Mutating a nanobody against a DUF433 protein

The surface this nanobody covers is a patch of helices and loops where acidic and basic side chains lie among leucines, prolines and a phenylalanine. It belongs to the target, a DUF433 domain-containing protein from Bacteroidota, and the sequence shown may be just one domain of that protein.

Target sequence: MTNIKDYINIDQEILGGQPVFKGTRVPIETLFLHLEKGVSLDEFLEDFPTVSKEQAISVLGIAEKIMTSKNIEKLYEAAA

Starting nanobody: EVQLVESGGGVVQPGGSLRLSCAASGFIFMAWDVYWYRQAAGIERELIASIDPGGSAEYVKSVKGRFTISRDNSENTMYLQMNSLRAEDTGLYYCAKLKAFIGGSPSGVPRGDIYWGQGTLVTVSS

Computed backbone of the complex, before any changes:
Amino acid sequence: MTNIKDYINIDQEILGGQPVFKGTRVPIETLFLHLEKGVSLDEFLEDFPTVSKEQAISVLGIAEKIMTSKNIEKLYEAAA
Amino acid sequence: EVQLVESGGGVVQPGGSLRLSCAASGFIFMAWDVYWYRQAAGIERELIASIDPGGSAEYVKSVKGRFTISRDNSENTMYLQMNSLRAEDTGLYYCAKLKAFIGGSPSGVPRGDIYWGQGTLVTVSS
């Protein structure tokens, strides 16, 4: 099982509790926003140097497992 | 390309108010800390305020309580509301973005590692 707490932190004192890469003030959303705009992973890591490649790849892996789950419809409805 | 365009500067009397704007483009504005700096004649640019992606602000002592930094992420715009202006507030005001996100104070970041706007002039005189 992927250990989310190794890579993601939620703390009310950091951006009002928005999920961030552990040990940083960089929101998980920021990675996806940059990828959506065509910014490469390597360029993202240069711009956000407190985020390691391992963290970014692991977060992408978590997203992959969720999106490719047999239960994706249930997971989507719960997130709506 | 990163662009930062300041506006709203002008001439105002002591005790007056001005609101500066910084229009940002060429980067994902909502994801970045952004800053106001100012430069009086003969002095290096000094940081005066910062705002993180979530809207949390920090100020230097000389402006705290008089200036308010804010952002509108939907408009890619940062603002500086300046109240109770003093003669010492006269200077060229710059919005700024670091080339690398550090998630904290930009103190000690070399000027060459910062994207700057062109500046907008604020003059406080009777």

Residues are numbered sequentially along each chain, not by an antibody scheme. All structures and outcomes here are computed predictions that have not been checked by experiment. Each mutant is made from, and compared with, the best design so far, called the reference. The first reference is the starting nanobody, which has no reliable placement on the target.

What do Ile28→Leu in CDR1 and Phe101→Met in CDR3 do together? The mutant is inferior by the score, so the starting design stays. Both mutations trade one hydrophobic side chain for another. Neither design can be placed with confidence, which leaves no contacts to explain the difference.

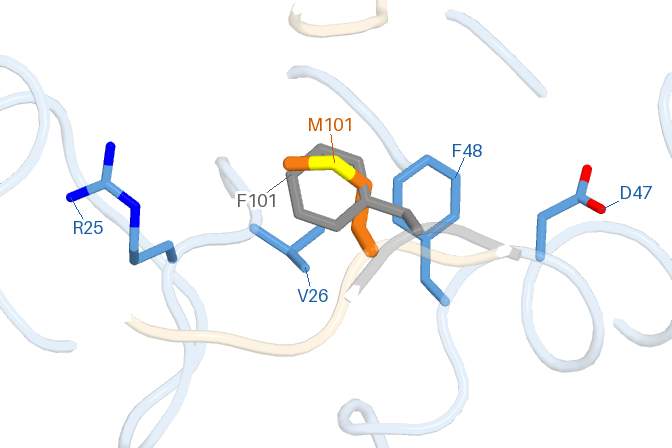
Phe101→Met near target Arg25, Val26, Asp47 and Phe48, with the old side chain in gray, the new one in orange and target residues in blue. Only one of the repeated predictions is pictured each time, with dashes for its possible hydrogen bonds; the discussion ignores those that don't recur across predictions.

What about Ala100→Lys with Phe101→Gly, both in CDR3? This pair is superior by the score and becomes the reference. A credible pose now appears. Binder Lys100 hydrogen-bonds to the backbone of target Glu46 and lies against Glu46, Asp47 and Pro49, while binder Gly101 makes a backbone-to-backbone hydrogen bond with target Asp47. Lysine plausibly suits this acidic stretch, and losing the ring may let the loop come closer, but the two effects cannot be separated.

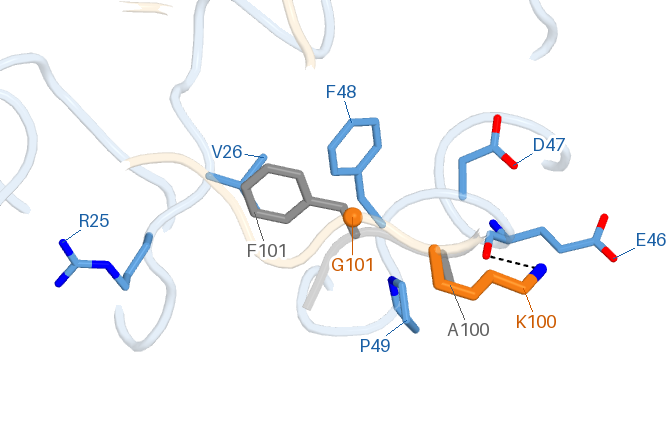
Ala100→Lys and Phe101→Gly with target Arg25, Val26 and Glu46 through Pro49.

How does CDR3 respond to Lys100→Phe, Gly101→Pro and Gly104→Gln? The result is far inferior by the score and is discarded. Its pose is uncertain, whereas the reference has the hydrogen bonds just described and others from the backbone of binder Gly104 to target Arg25. Proline has no backbone NH to donate, and replacing glycines restricts a loop's shapes, though any of the three mutations could be responsible.

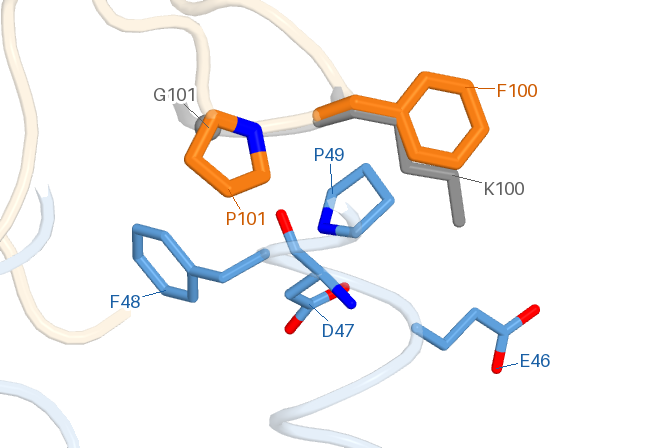
Lys100→Phe and Gly101→Pro, laid onto the earlier design's pose beside target Glu46 through Pro49.

What follows from Met30→Lys in CDR1, Pro53→Val in CDR2 and Gly112→Asp in CDR3? By the score this mutant is superior, and all three mutations are carried forward. Binder Lys30 rests on target Leu33, as methionine did. Val53 meets target Leu15 and Pro27, where proline had no lasting contact, and position 112 has none before or after. Binder Asp52 also gains a salt bridge to target Arg25, while Gly104 loses its bond to that arginine's backbone. The added hydrophobic contact may contribute, but it is not tested alone.

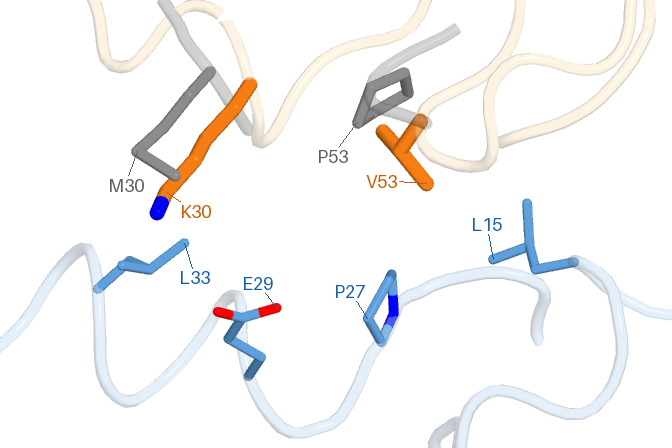
Met30→Lys and Pro53→Val with target Leu15, Pro27, Glu29 and Leu33.

How does Gly54→Asp in CDR2 fare? It is inferior by the score, and glycine stays. Glycine only grazes target Leu15, while aspartate presses against it and hydrogen-bonds to target Gln18. However, binder Ile28 loses its contact with target Leu33, which suggests that the local gain costs some fit in CDR1.

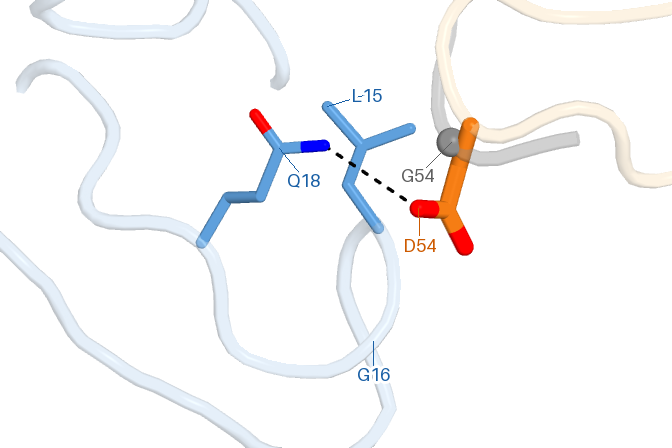
Gly54→Asp with target Leu15, Gly16 and Gln18.

What happens with Ile28→Phe alone? The mutant is far inferior by the score and is dropped. In the reference, binder Ile28 nestles against Leu33, His34 and Lys37 on a target helix. With phenylalanine, no dependable pose emerges. Hydrophobicity alone seems insufficient, perhaps because the rigid ring is too large for this spot.

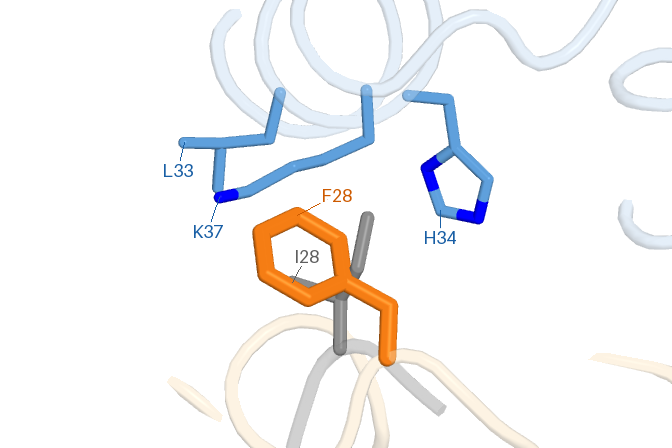
Ile28→Phe with target Leu33, His34 and Lys37.

And Ile28→Asp? This too is far inferior by the score, so isoleucine remains. Again the nanobody cannot be placed reliably. Although target Lys37 offers a positive charge nearby, a short carboxylate probably cannot replace the nonpolar surface that isoleucine presents to the helix.

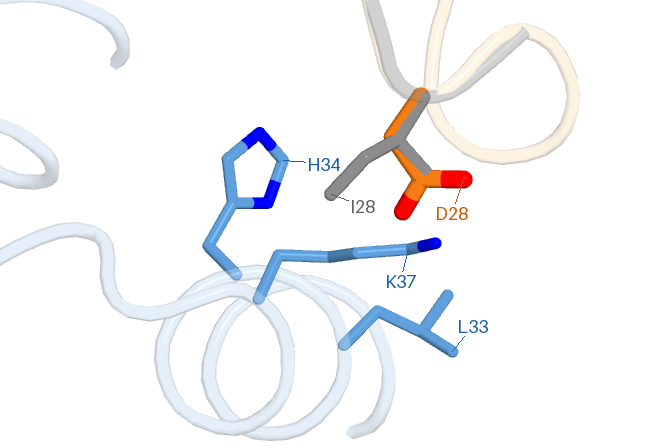
Ile28→Asp, laid onto the earlier design's pose beside target Leu33, His34 and Lys37.

What comes of Ala31→Tyr in CDR1 with Lys99→Ala in CDR3? By the score the pair is far inferior, and neither is kept. In the reference, binder Ala31 brushes target Thr30, Leu33, His34 and Phe48, and binder Lys99 just reaches target Asp47. The mutant has no trustworthy pose. Tyrosine may crowd a tight space, or removing lysine may cost a charge attraction.

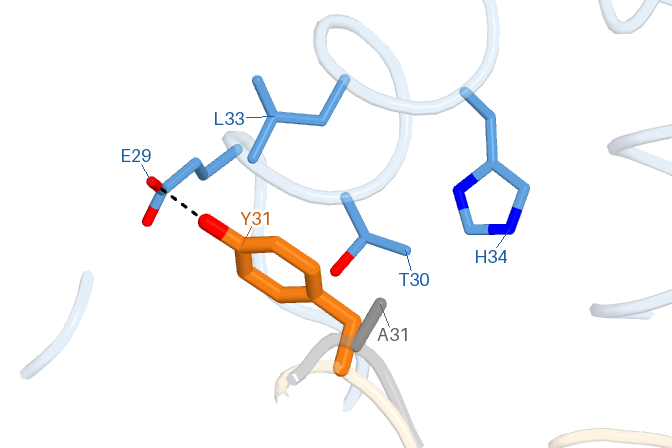
Ala31→Tyr with target Glu29, Thr30, Leu33 and His34.

Where do Lys100→Met and Gly101→Ala leave the design? It is about level by the score, and the reference is unchanged. Binder Met100 keeps the contact with target Pro49 but gives up those with Glu46 and Asp47. Ala101 preserves the backbone hydrogen bond to target Asp47 and adds contact with Phe48. Losses and gains may cancel, and neither lysine nor glycine appears indispensable.

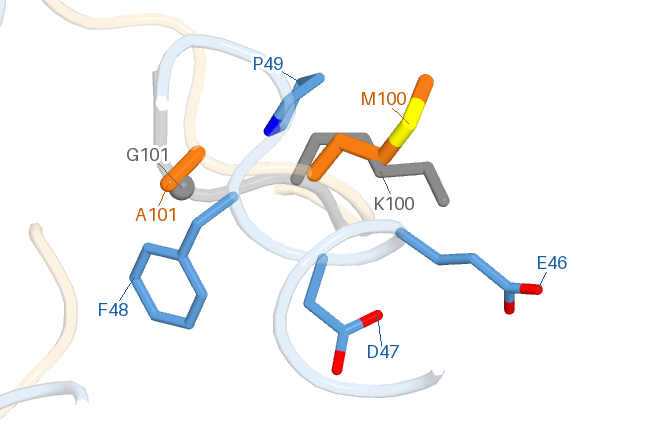
Lys100→Met and Gly101→Ala with target Glu46 through Pro49.

What is the effect of Leu98→Pro in CDR3? The mutant is superior by the score and takes over as the reference. Neither residue makes steady contact with the target. Elsewhere, binder Ile102 gains contact with target Thr50, while binder Asp52 loses its salt bridge to Arg25 and binder Val53 leaves Pro27. The benefit is presumably indirect, with proline's constrained backbone shaping CDR3.

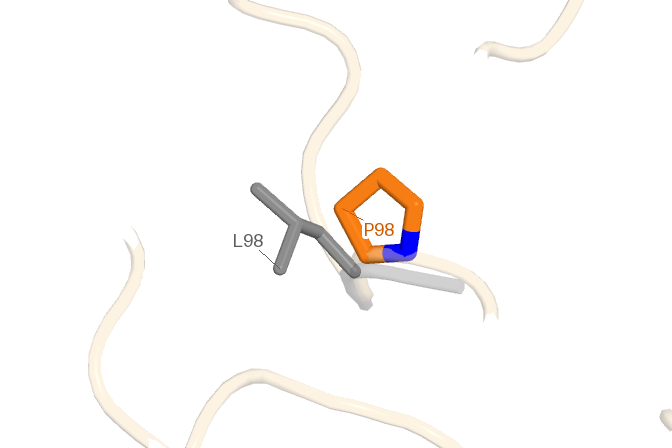
Leu98→Pro, with no target residue close enough to be drawn.

How do Trp32→Tyr in CDR1 and Val53→Pro in CDR2 fare together? They are far inferior by the score and are set aside. Binder Trp32 lies against target Asp47 and Phe48, whereas tyrosine keeps only Phe48. Proline meets target Leu15, as valine does, but binder Ile102 loses target Thr50. Salt bridges form from binder Lys30 to target Glu29 and from binder Asp52 to target Arg25, without rescuing the design. This mutant alone cannot show which mutation is at fault.

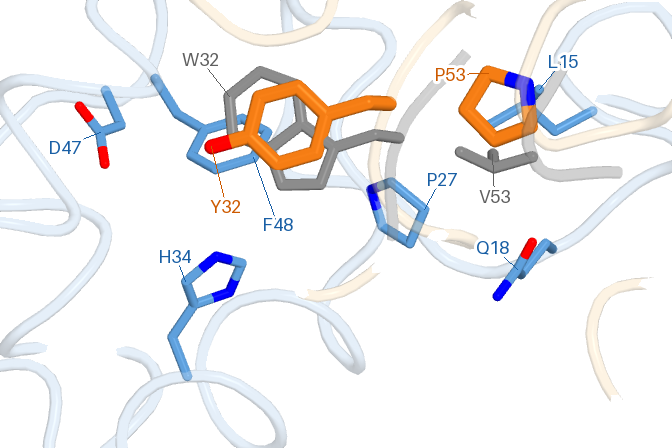
Trp32→Tyr and Val53→Pro with target Leu15, Gln18, Pro27, His34, Asp47 and Phe48.

What about one mutation in each CDR: Lys30→Arg, Ala57→Thr and Ile102→Leu? The combination is inferior by the score, and the reference stands. Binder Arg30 keeps target Leu33 and adds a salt bridge to Glu29, binder Val53 regains target Pro27, and position 57 has no steady contact either way. Leu102 retains target Pro49 but loses Thr50. Leucine's different branching may fit less well there, though the cause is not isolated.

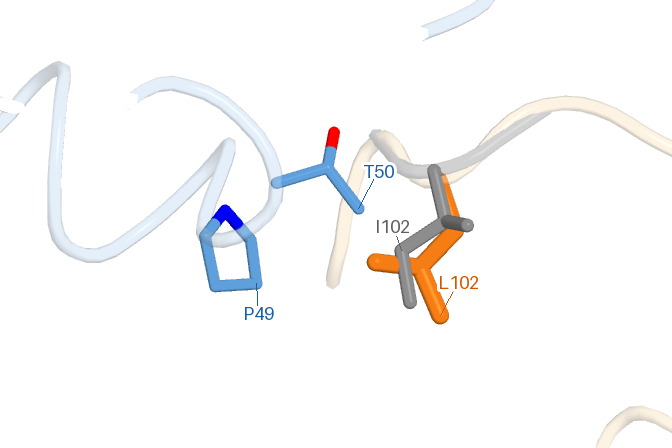
Ile102→Leu with target Pro49 and Thr50.

What does Ile28→Ser do? It is far inferior by the score and is not adopted. Serine only skims target Leu33, His34 and Lys37. Binder Trp32 gains packing and a hydrogen bond with target His34, and binder Lys30 pairs with target Glu29, but these apparently cannot make up for isoleucine's close nonpolar fit.

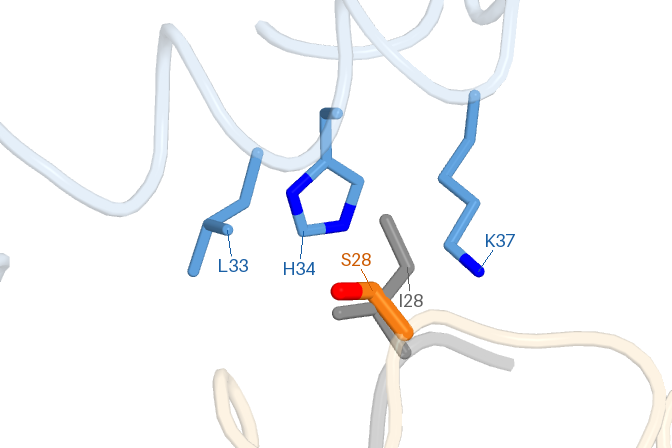
Ile28→Ser with target Leu33, His34 and Lys37.

How does the design take Lys30→Ser, Lys99→His and Ile102→Glu? By the score it is far inferior, and all three are dropped. Binder Ser30 hardly reaches target Leu33, and His99 is as marginal at target Asp47 as lysine was. Glu102 leaves target Pro49 and lies against Thr24, Arg25, Val26 and Thr50, hydrogen-bonding to Thr50 and the Arg25 backbone. Binder Asp52 and Val53 regain target Arg25 and Pro27, respectively. Lost nonpolar packing and the cost of partly burying a charge may outweigh these additions.

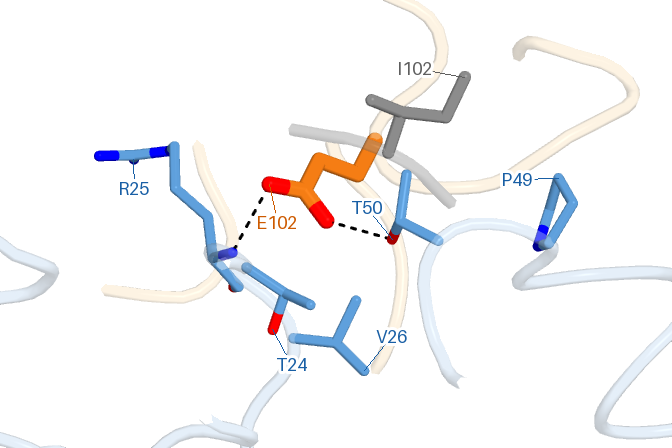
Ile102→Glu with target Thr24, Arg25, Val26, Pro49 and Thr50.

What does Ile102→Glu do by itself? It is inferior by the score, so isoleucine is retained. Glutamate here contacts target Thr50 but not Pro49, and binder Asp52 again pairs with target Arg25. Since leucine keeps only Pro49, isoleucine's advantage may lie in covering both. The larger loss in the preceding mutant suggests that Lys30→Ser, Lys99→His or both add harm.

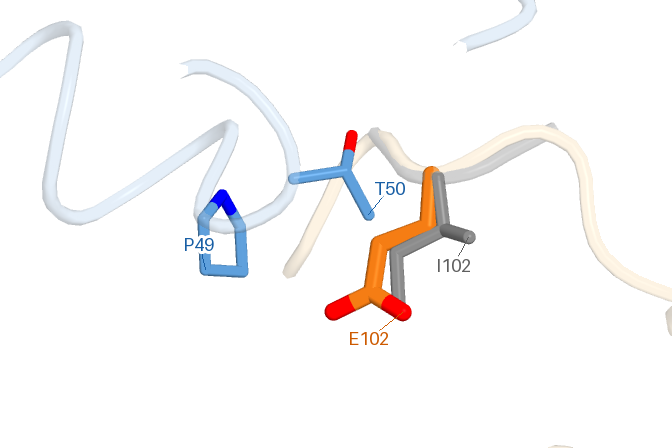
Ile102→Glu with target Pro49 and Thr50.

And Trp32→Tyr by itself? The mutant is roughly equal by the score, and the reference keeps tryptophan. Tyrosine holds target Phe48 and loses Asp47, while binder Lys30 and Asp52 form their salt bridges and Val53 regains target Pro27. The large loss with the earlier pair therefore points to Val53→Pro, alone or in combination with tyrosine.

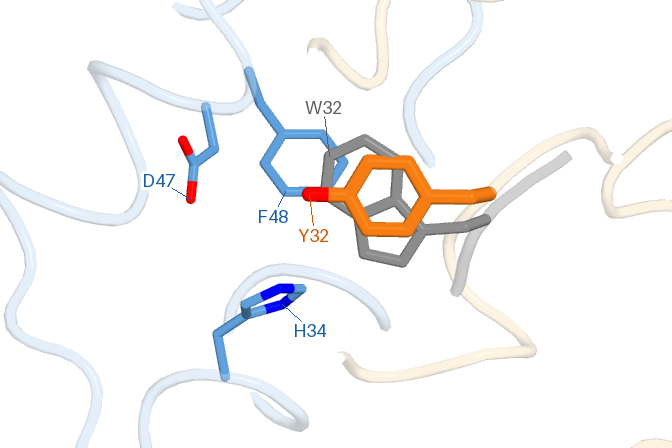
Trp32→Tyr with target His34, Asp47 and Phe48.

What results from Ile28→Tyr, Lys30→Arg and Gly54→Lys? This mutant is far inferior by the score and is discarded. The reference's contacts with target Leu33, His34 and Lys37, and its light touch on Leu15, give way to an uncertain pose. A ring at binder position 28 is a likely culprit, given the phenylalanine result, but the other mutations may contribute.

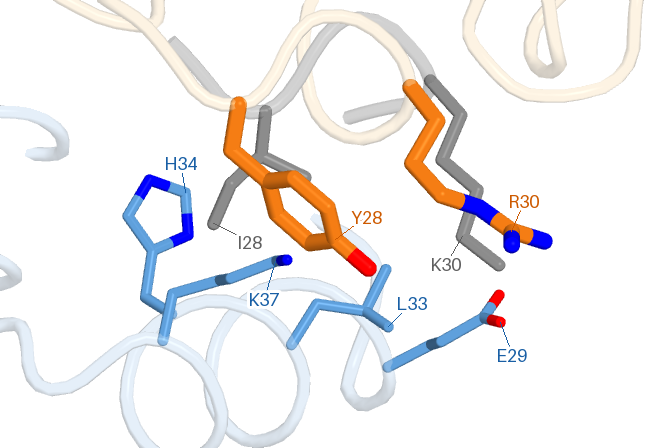
Ile28→Tyr and Lys30→Arg with target Glu29, Leu33, His34 and Lys37.

How does Lys30→Gly fare with Gly103→Arg in CDR3? The pair is far inferior by the score, leaving the reference in place. Binder Gly30 loses target Leu33, and Arg103, like the glycine before it, only grazes target Arg25. Binder Asp52 and Val53 again recover target Arg25 and Pro27. Lost packing, altered loop flexibility or repulsion between the arginines could each explain the result.

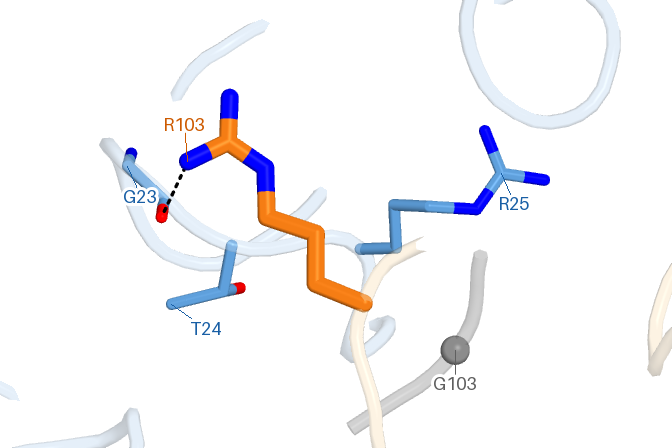
Gly103→Arg with target Gly23, Thr24 and Arg25.

The best design overall is the reference established by Leu98→Pro, which also carries Met30→Lys, Pro53→Val, Ala100→Lys, Phe101→Gly and Gly112→Asp. It is far superior to the start by the score, and its interface is predicted with moderate confidence.

Final nanobody: EVQLVESGGGVVQPGGSLRLSCAASGFIFKAWDVYWYRQAAGIERELIASIDVGGSAEYVKSVKGRFTISRDNSENTMYLQMNSLRAEDTGLYYCAKPKKGIGGSPSGVPRDDIYWGQGTLVTVSS

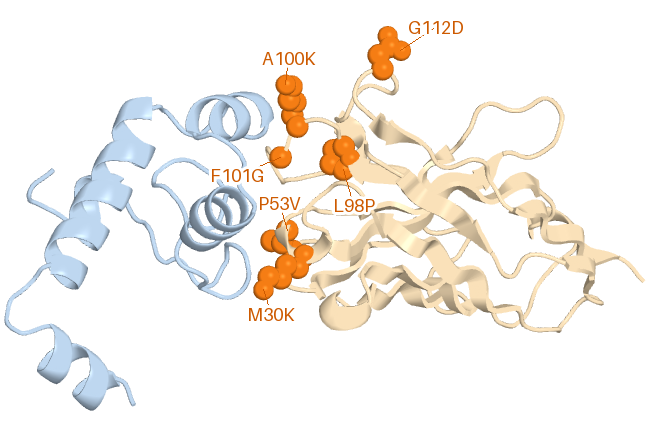
The whole final complex, with the target in pale blue, the binder in pale orange and side chains that differ from the start as orange spheres.

In CDR1, the predictions favor isoleucine at binder position 28, against target Leu33, His34 and Lys37. They also favor a long side chain at 30 that reaches target Leu33, and tryptophan or tyrosine at 32 against target Phe48. In CDR2, Asp52 and Val53 cover target Leu15, with valine apparently preferred to proline and glycine preferred to aspartate at 54.

In CDR3, they favor proline at 98, a long side chain at 100 against target Pro49, and a small residue at 101 whose backbone can bond to target Asp47. Isoleucine at 102 completes the contact by spanning target Pro49 and Thr50.

The predictions argue against aromatic, acidic or small polar residues at binder position 28 and glutamate at 102. Less certainly, they disfavor bulky replacements for Ala31 or the CDR3 glycines at the interface. Salt bridges to target Glu29 and Arg25 appear in several inferior mutants, so the predictions favor keeping well-fitted nonpolar contacts over trading them for extra polar ones.